Scientist: The target is a YbjN domain-containing protein: MSRSTSSEAIERGWDEPWYRIRSEGFEASFLPSDGEDLDEVCNVDVFVTMEDGSRWTATVFTVTEVERLMKLWAGTDEALGGRYFWVSDGLIVRDPGIDNMTAVITGLIENGEFSEVFQRVTNH

The starting nanobody, numbered sequentially, is: QLQLVESGGGLVQAGGSMRLSCAASGSIIYYAMGWHRQAPGKQRELVAAIARFNTYYDDSVKGRFTISRDNTKNTVYLQMNSLKVEDTAVYYCARHDPYSPDKLYWGQGTQVTVSS

Here is the predicted structure of the unmutated complex.
Amino acid sequence: MSRSTSSEAIERGWDEPWYRIRSEGFEASFLPSDGEDLDEVCNVDVFVTMEDGSRWTATVFTVTEVERLMKLWAGTDEALGGRYFWVSDGLIVRDPGIDNMTAVITGLIENGEFSEVFQRVTNH
Amino acid sequence: QLQLVESGGGLVQAGGSMRLSCAASGSIIYYAMGWHRQAPGKQRELVAAIARFNTYYDDSVKGRFTISRDNTKNTVYLQMNSLKVEDTAVYYCARHDPYSPDKLYWGQGTQVTVSS
């Protein structure tokens, strides 16, 4: 009965290049783009350690960032010129920001969907 | 155990280009890889890092250096353009463990010397 139900971080801070957030039940490390305001982050690799020591990863995009990428790809061979957007471990959120993304992670854990969205990483 | 082997360093004139490579003995796909450098009398500094989709660059190299990776070859590259004398340093490849932040695995380093 020690699983966190809160979206609030217990501890947070920079450990370059990582921005780390420790919450009840998990710790997340984000790799934000250089110089990006944490409240405006819209495309980020996320690495999550669960309380049981399991390791997970996803890339989180905002709806607006997905649209920007698909338009950018129109001049390239990527995704048939941006006709679709798909990544196997991608998560799309409505709003930007590390705090919002952390709250989404918390919600996914609480509703039992986390392991369907995040990719499990085995140790090497 | 993980081994990282850098190559591609050498002597280059200011304004020139050079590409460094770092071959890993194991998979790098779910880790971040980084290039660090250490100039004589200076502290080692992170230059660039790359995960699956995102990159990080130090301000001093932004726009001039590009980090990339080839996951099928477990290799990370650093393309260095518009080189300056102040880029002279030993460049080290490192595997950053995003799950254990104090744990870095280092290569032996490769010297880059930029002459005016």

All structures and binding effects here are computed, not measured.

Is Phe53Trp, in the binder's CDR2, a gain-of-affinity replacement?

Colleague: Yes, predicted affinity improves, and this becomes the parent sequence. Both residues hydrogen-bond through their backbone to target Asp45 and touch Thr59 and Val87. Tryptophan also reaches target Phe61 and Trp73, probably burying more nonpolar surface.

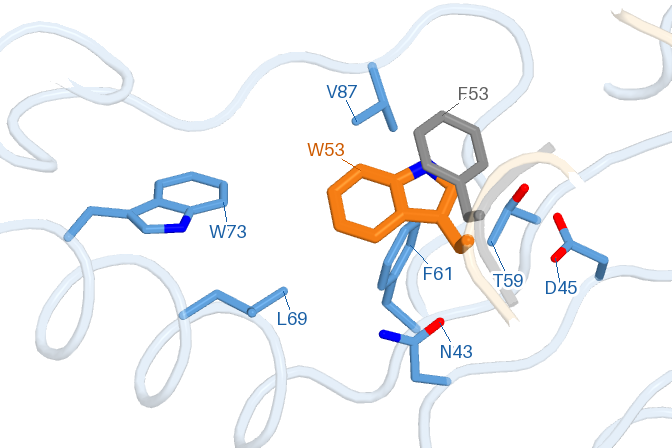
Phe53Trp, old side chain gray and new orange, with target Phe61 and Trp73 in blue. Only one of the repeated predictions is pictured each time, with dashes for its possible hydrogen bonds; the text follows the consensus of the predictions, so the two can differ.

Scientist: How would you categorise Ile50Phe + Asn54Asp in CDR2?

Colleague: Strongly affinity-reducing, by prediction. The binder sits differently. Position 50 gains packing against target Leu31, Asp45 and Phe47, but position 54 abandons target Asn43 and Asp45 for Asn123. Aspartate lacks asparagine's side-chain hydrogen-bond donor and may be repelled by Asp45, though either replacement could be responsible.

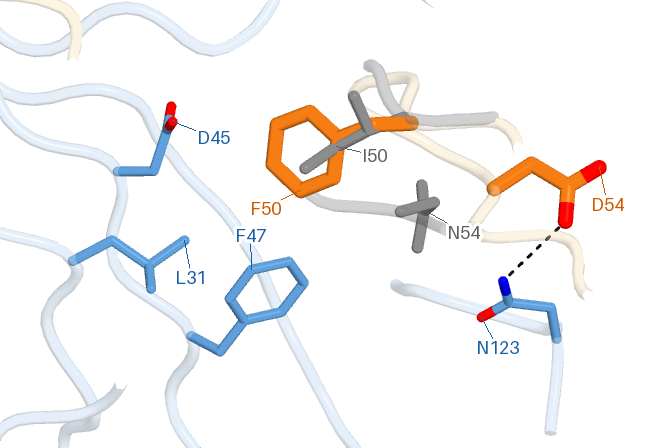
Ile50Phe + Asn54Asp near target Asp45, Phe47 and Asn123, with the old binder overlaid on the new pose.

Scientist: Suppose Ile50Val + Tyr99Arg were present. Would the binder be poorer?

Colleague: No, it is predicted to be about as good, and the parent sequence stays. Either residue at 50 only grazes target Leu31. In CDR3, Arg99 trades tyrosine's contacts with target Phe47, Val48, Arg55 and Trp56 for a Glu27 salt bridge and Thr49 packing, perhaps an even exchange.

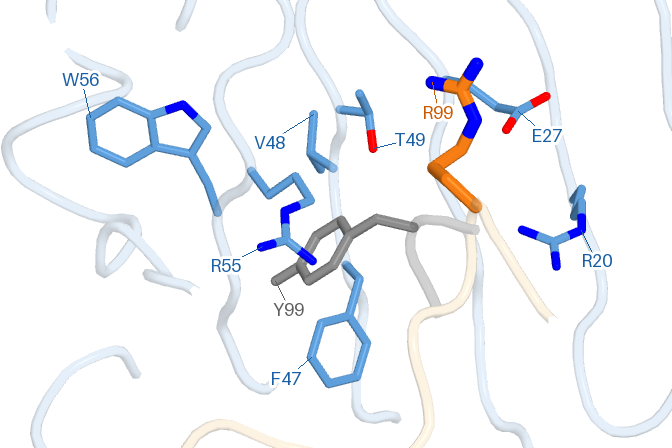
Tyr99Arg with target Glu27, Thr49 and Arg55.

Scientist: Which binds more tightly, the CDR3 variant His96Trp + Pro98Met or the parent sequence?

Colleague: The variant, in the predictions, so both replacements carry forward. Trp96 rests against target Pro17 and Trp18, which histidine hardly reaches. Met98 keeps proline's contact with target Phe47 but shifts from Trp18, Arg20 and Ser29 to Arg55 and Val121. The added packing may outweigh binder Asp97's lost salt bridge.

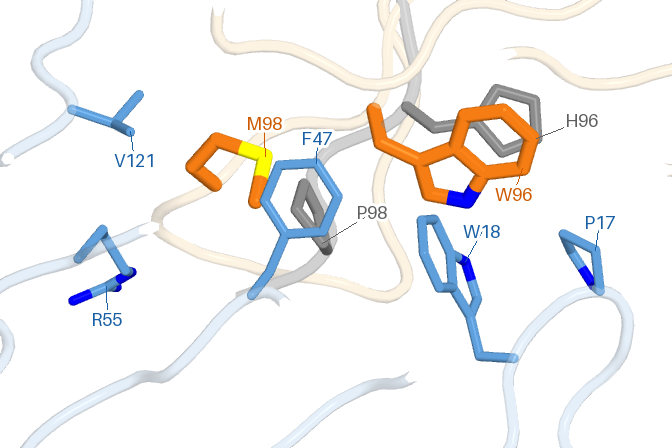
His96Trp + Pro98Met near target Pro17, Trp18 and Phe47, with the old binder overlaid on the new pose.

Scientist: Is Arg52Gly + Asp97Glu enhancing, neutral or detrimental?

Colleague: Neutral for computed affinity, and not kept. Position 52 in CDR2 swaps its salt bridge to target Asp89 for a backbone hydrogen bond to Asp45. Position 97 swaps a hydrogen bond to target Asn123 for a salt bridge to Arg55. The changes may cancel.

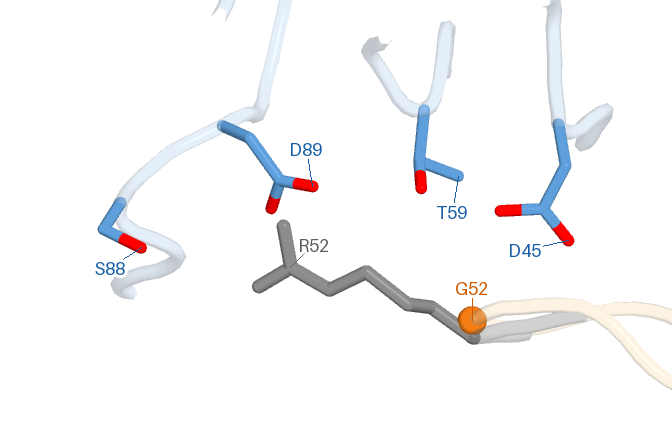
Arg52Gly with target Asp45 and Asp89.

Scientist: Does Arg52Ile + Trp53Ile gain affinity?

Colleague: No, predicted affinity falls. Ile52 lies against target Asp45 and Phe47 but gives up the Asp89 salt bridge. Ile53 loses target Trp73 and Val87, suggesting that hydrophobicity without reach is insufficient there.

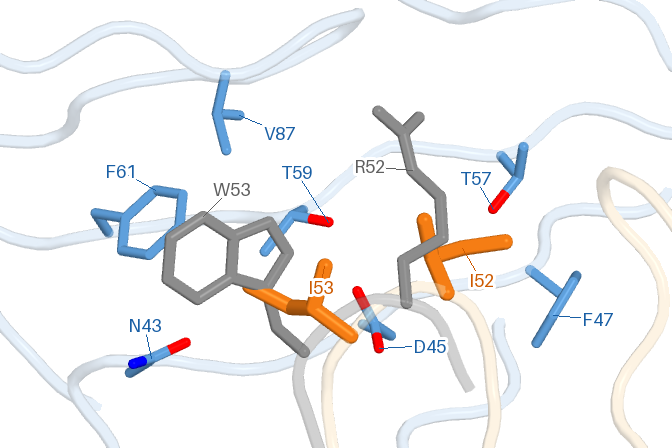
Arg52Ile + Trp53Ile with target Phe47, Phe61 and Val87.

Scientist: Which category fits Trp53Phe + Asn54Trp?

Colleague: Sharply affinity-reducing, as modelled. No reliable binding arrangement emerges, so the new contacts are unknown. The variant undoes the earlier gain at 53, and a bulky ring probably cannot reproduce Asn54's hydrogen bonds to the target backbone.

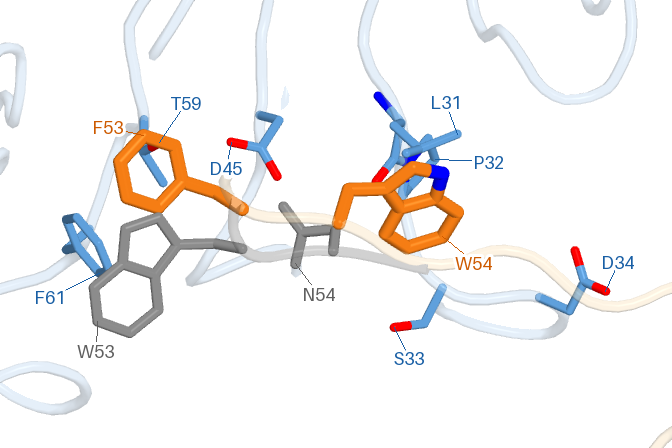
Trp53Phe + Asn54Trp overlaid on the earlier pose, near target Leu31, Asp45 and Phe61.

Scientist: Would Ala51Lys in CDR2 make a poorer binder?

Colleague: Yes, a much poorer one is predicted. Alanine's methyl sits against target Asp45 and Phe47. The lysine variant cannot be placed with confidence; a long, charged chain probably lacks room, despite the nearby acid.

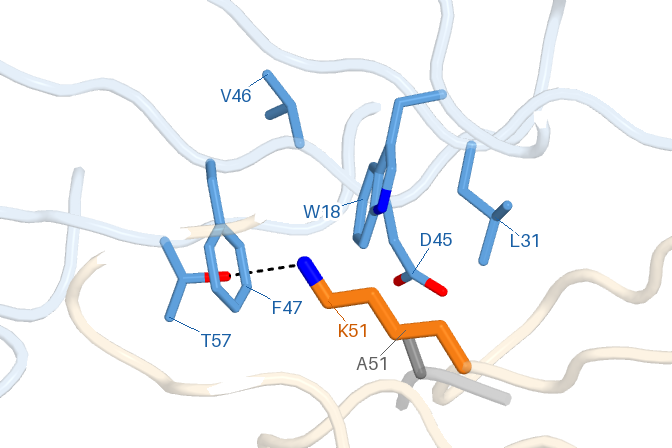
Ala51Lys with target Trp18, Asp45 and Phe47.

Scientist: Compare Tyr56Thr + Arg95Gly with the parent sequence. Which binds more tightly?

Colleague: The parent sequence, by a wide predicted margin. In CDR2, Thr56 hydrogen-bonds to target Asp34 but loses tyrosine's Glu16 bond and Pro17 packing, presumably being too short. In CDR3, Gly95 loses arginine's bond to target Asn123. Either loss could matter.

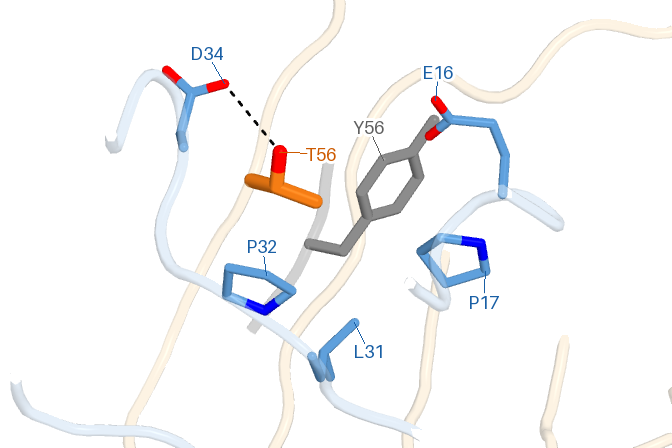
Tyr56Thr with target Glu16, Pro17 and Asp34.

Scientist: Classify the effect of Ala49Leu + Arg52Tyr in CDR2.

Colleague: Highly detrimental to predicted affinity. Position 49 moves from target Pro17 to Trp18 and Leu31, while Tyr52 forfeits the salt bridge to target Asp89. Binder Tyr56 also loses its bond to target Glu16, so the added bulk may disturb neighbours.

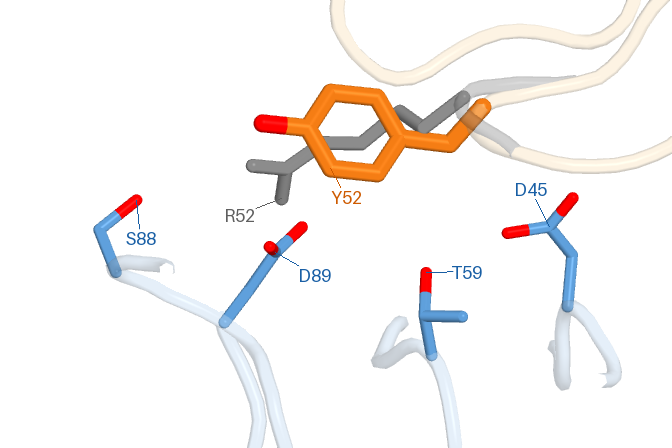
Arg52Tyr with target Asp45 and Asp89.

Scientist: Is Trp53Tyr a gain-of-affinity replacement?

Colleague: No, it reduces computed affinity. Tyrosine retains target Thr59 and Val87 but misses Phe61 and Trp73, as phenylalanine does. This single change supports the idea that the larger double ring matters.

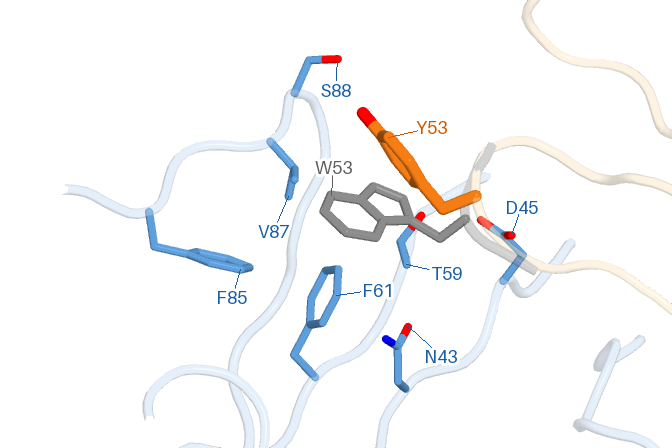
Trp53Tyr with target Thr59, Phe61 and Val87.

Scientist: Categorise Asn54Lys + Tyr99Trp.

Colleague: Affinity-reducing, by prediction. Lys54 gains a salt bridge to target Glu36, and Trp99 adds packing against target Phe47 and Thr49. However, asparagine's side-chain bond to the backbone of target Asp45 disappears. Extra contacts may not repay a well-placed hydrogen bond.

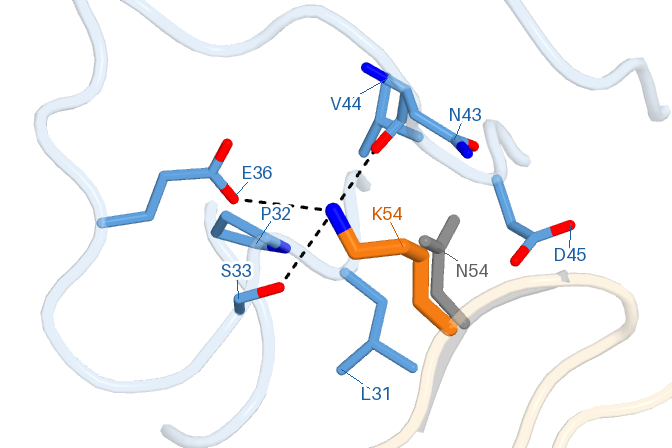
Asn54Lys with target Glu36, Asn43 and Asp45.

Scientist: Suppose Tyr99Phe were present. Would binding suffer?

Colleague: No, expected binding is about the same, and the parent sequence stays. Both rings touch target Arg55 and Asn123, and the hydrogen bond to Arg55 uses the binder's backbone, so the hydroxyl looks dispensable.

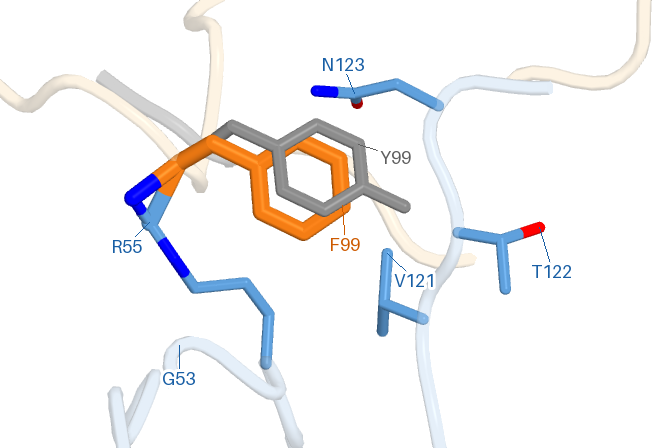
Tyr99Phe with target Arg55 and Asn123.

Scientist: Which binds more tightly, Met98Lys + Tyr99Gln or the parent sequence?

Colleague: The parent sequence is predicted to, by far. The variant yields no dependable complex to inspect. Met98 lies against target Phe47, Arg55 and Val121, where lysine would plausibly bury a charge beside another positive one, though Gln99 may contribute.

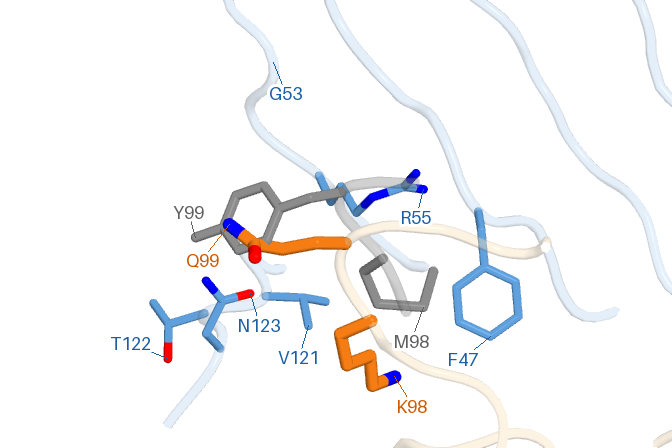
Met98Lys + Tyr99Gln with target Phe47, Arg55 and Val121.

Scientist: How do you classify Tyr30Asn + Trp53Phe?

Colleague: Severely detrimental to modelled affinity, with the binder's placement uncertain. In the parent sequence, CDR1's Tyr30 touches target Thr57 and Gln119. Shrinking it together with Trp53 probably weakens two separate aromatic contacts.

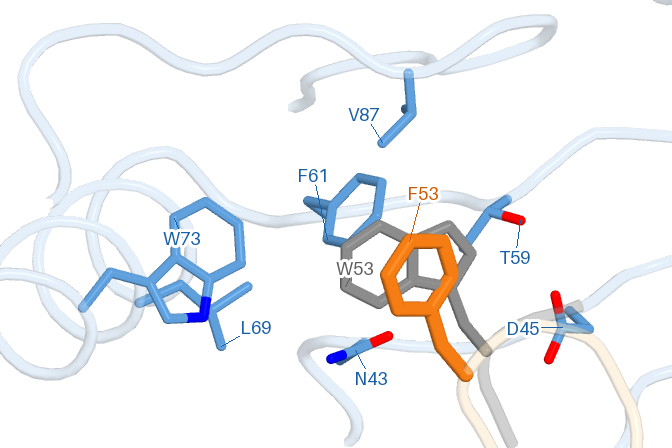
Trp53Phe with target Phe61, Trp73 and Val87.

Scientist: Does Trp53Val + Tyr56Ala improve affinity?

Colleague: No, predicted affinity drops steeply, and no trustworthy arrangement appears. Valine is probably too small to span target Phe61 and Trp73, while alanine offers neither a hydroxyl for target Glu16 nor a ring for Pro17.

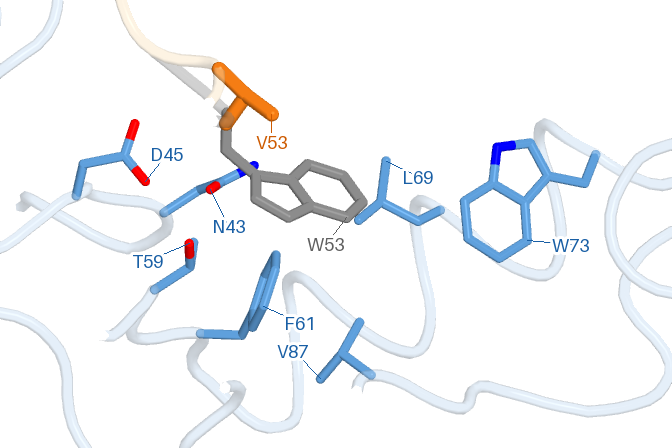
Trp53Val with target Thr59, Phe61 and Trp73.

Scientist: Which category does Arg52Asn + Tyr99Ala fall into?

Colleague: Affinity-enhancing in the predictions, making it the parent sequence. Asn52 holds target Asp89 with a hydrogen bond instead of a salt bridge, and Ala99 only brushes target Arg55 and Asn123, where tyrosine packs. These contacts do not explain the gain, and neither replacement is tried alone.

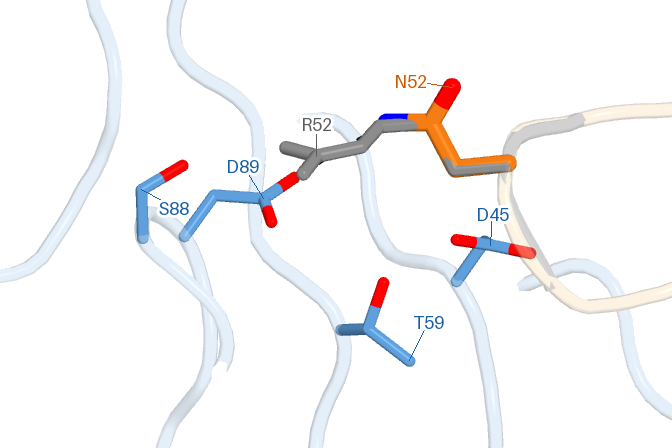
Arg52Asn with target Asp45 and Asp89.

Scientist: With Asn54Gln + Trp96Tyr present, would the binder be poorer?

Colleague: Yes, far poorer, as computed. Tyr96 still meets target Pro17 and Trp18, though with a smaller ring. Gln54 adds a bond to target Ser33 but loses the side-chain bond to Asp45's backbone, so its extra methylene may misplace the amide.

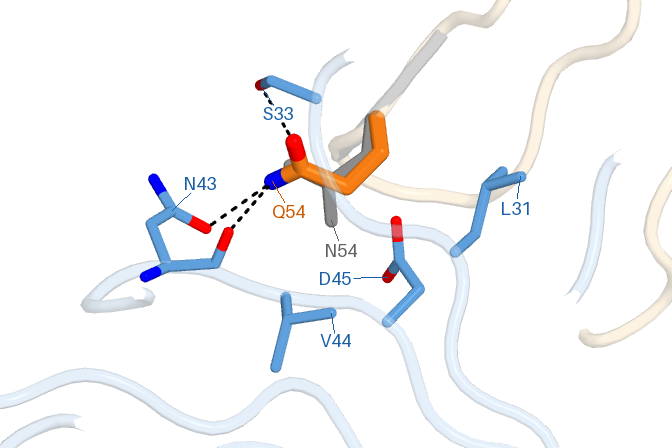
Asn54Gln with target Ser33, Asn43 and Asp45.

Scientist: Which design is best overall?

Colleague: The one carrying Arg52Asn + Phe53Trp + His96Trp + Pro98Met + Tyr99Ala, predicted to bind far better than the start: QLQLVESGGGLVQAGGSMRLSCAASGSIIYYAMGWHRQAPGKQRELVAAIANWNTYYDDSVKGRFTISRDNTKNTVYLQMNSLKVEDTAVYYCARWDMASPDKLYWGQGTQVTVSS

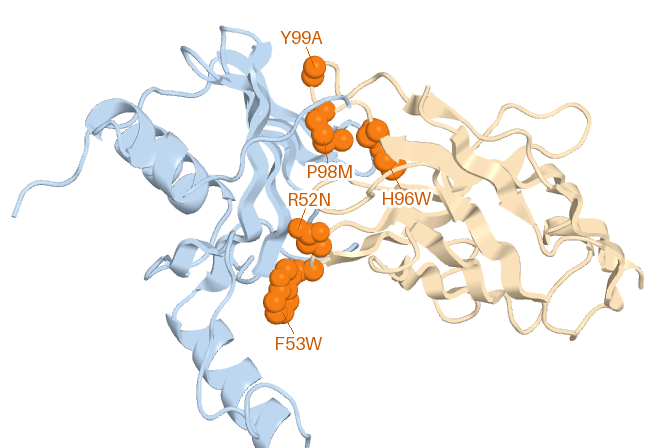
The final complex, target pale blue and binder pale orange, with side chains changed from the start as orange spheres.

Scientist: What does this target want from a binder?

Colleague: The predictions favor a closely fitted CDR2. The clearest preferences are tryptophan at 53, reaching target Phe61 and Trp73, and a small residue like alanine at 51, against target Asp45 and Phe47. Paired replacements also point to asparagine at 54, bonding to the backbone of target Asn43 and Asp45, and tyrosine at 56, beside target Glu16 and Pro17.

In CDR3, they favor Trp96 and Met98 together, giving nonpolar cover to target Pro17, Trp18 and Phe47. Binder positions 52 and 99 are more permissive, with asparagine and alanine the best pairing tried.

They argue against shrinking binder Trp53 or putting lysine at 51 and, less directly, against replacing Asn54, shrinking Tyr30 or Tyr56, enlarging Ala49 or charging position 98. A new salt bridge or extra contacts do not guarantee better predicted binding.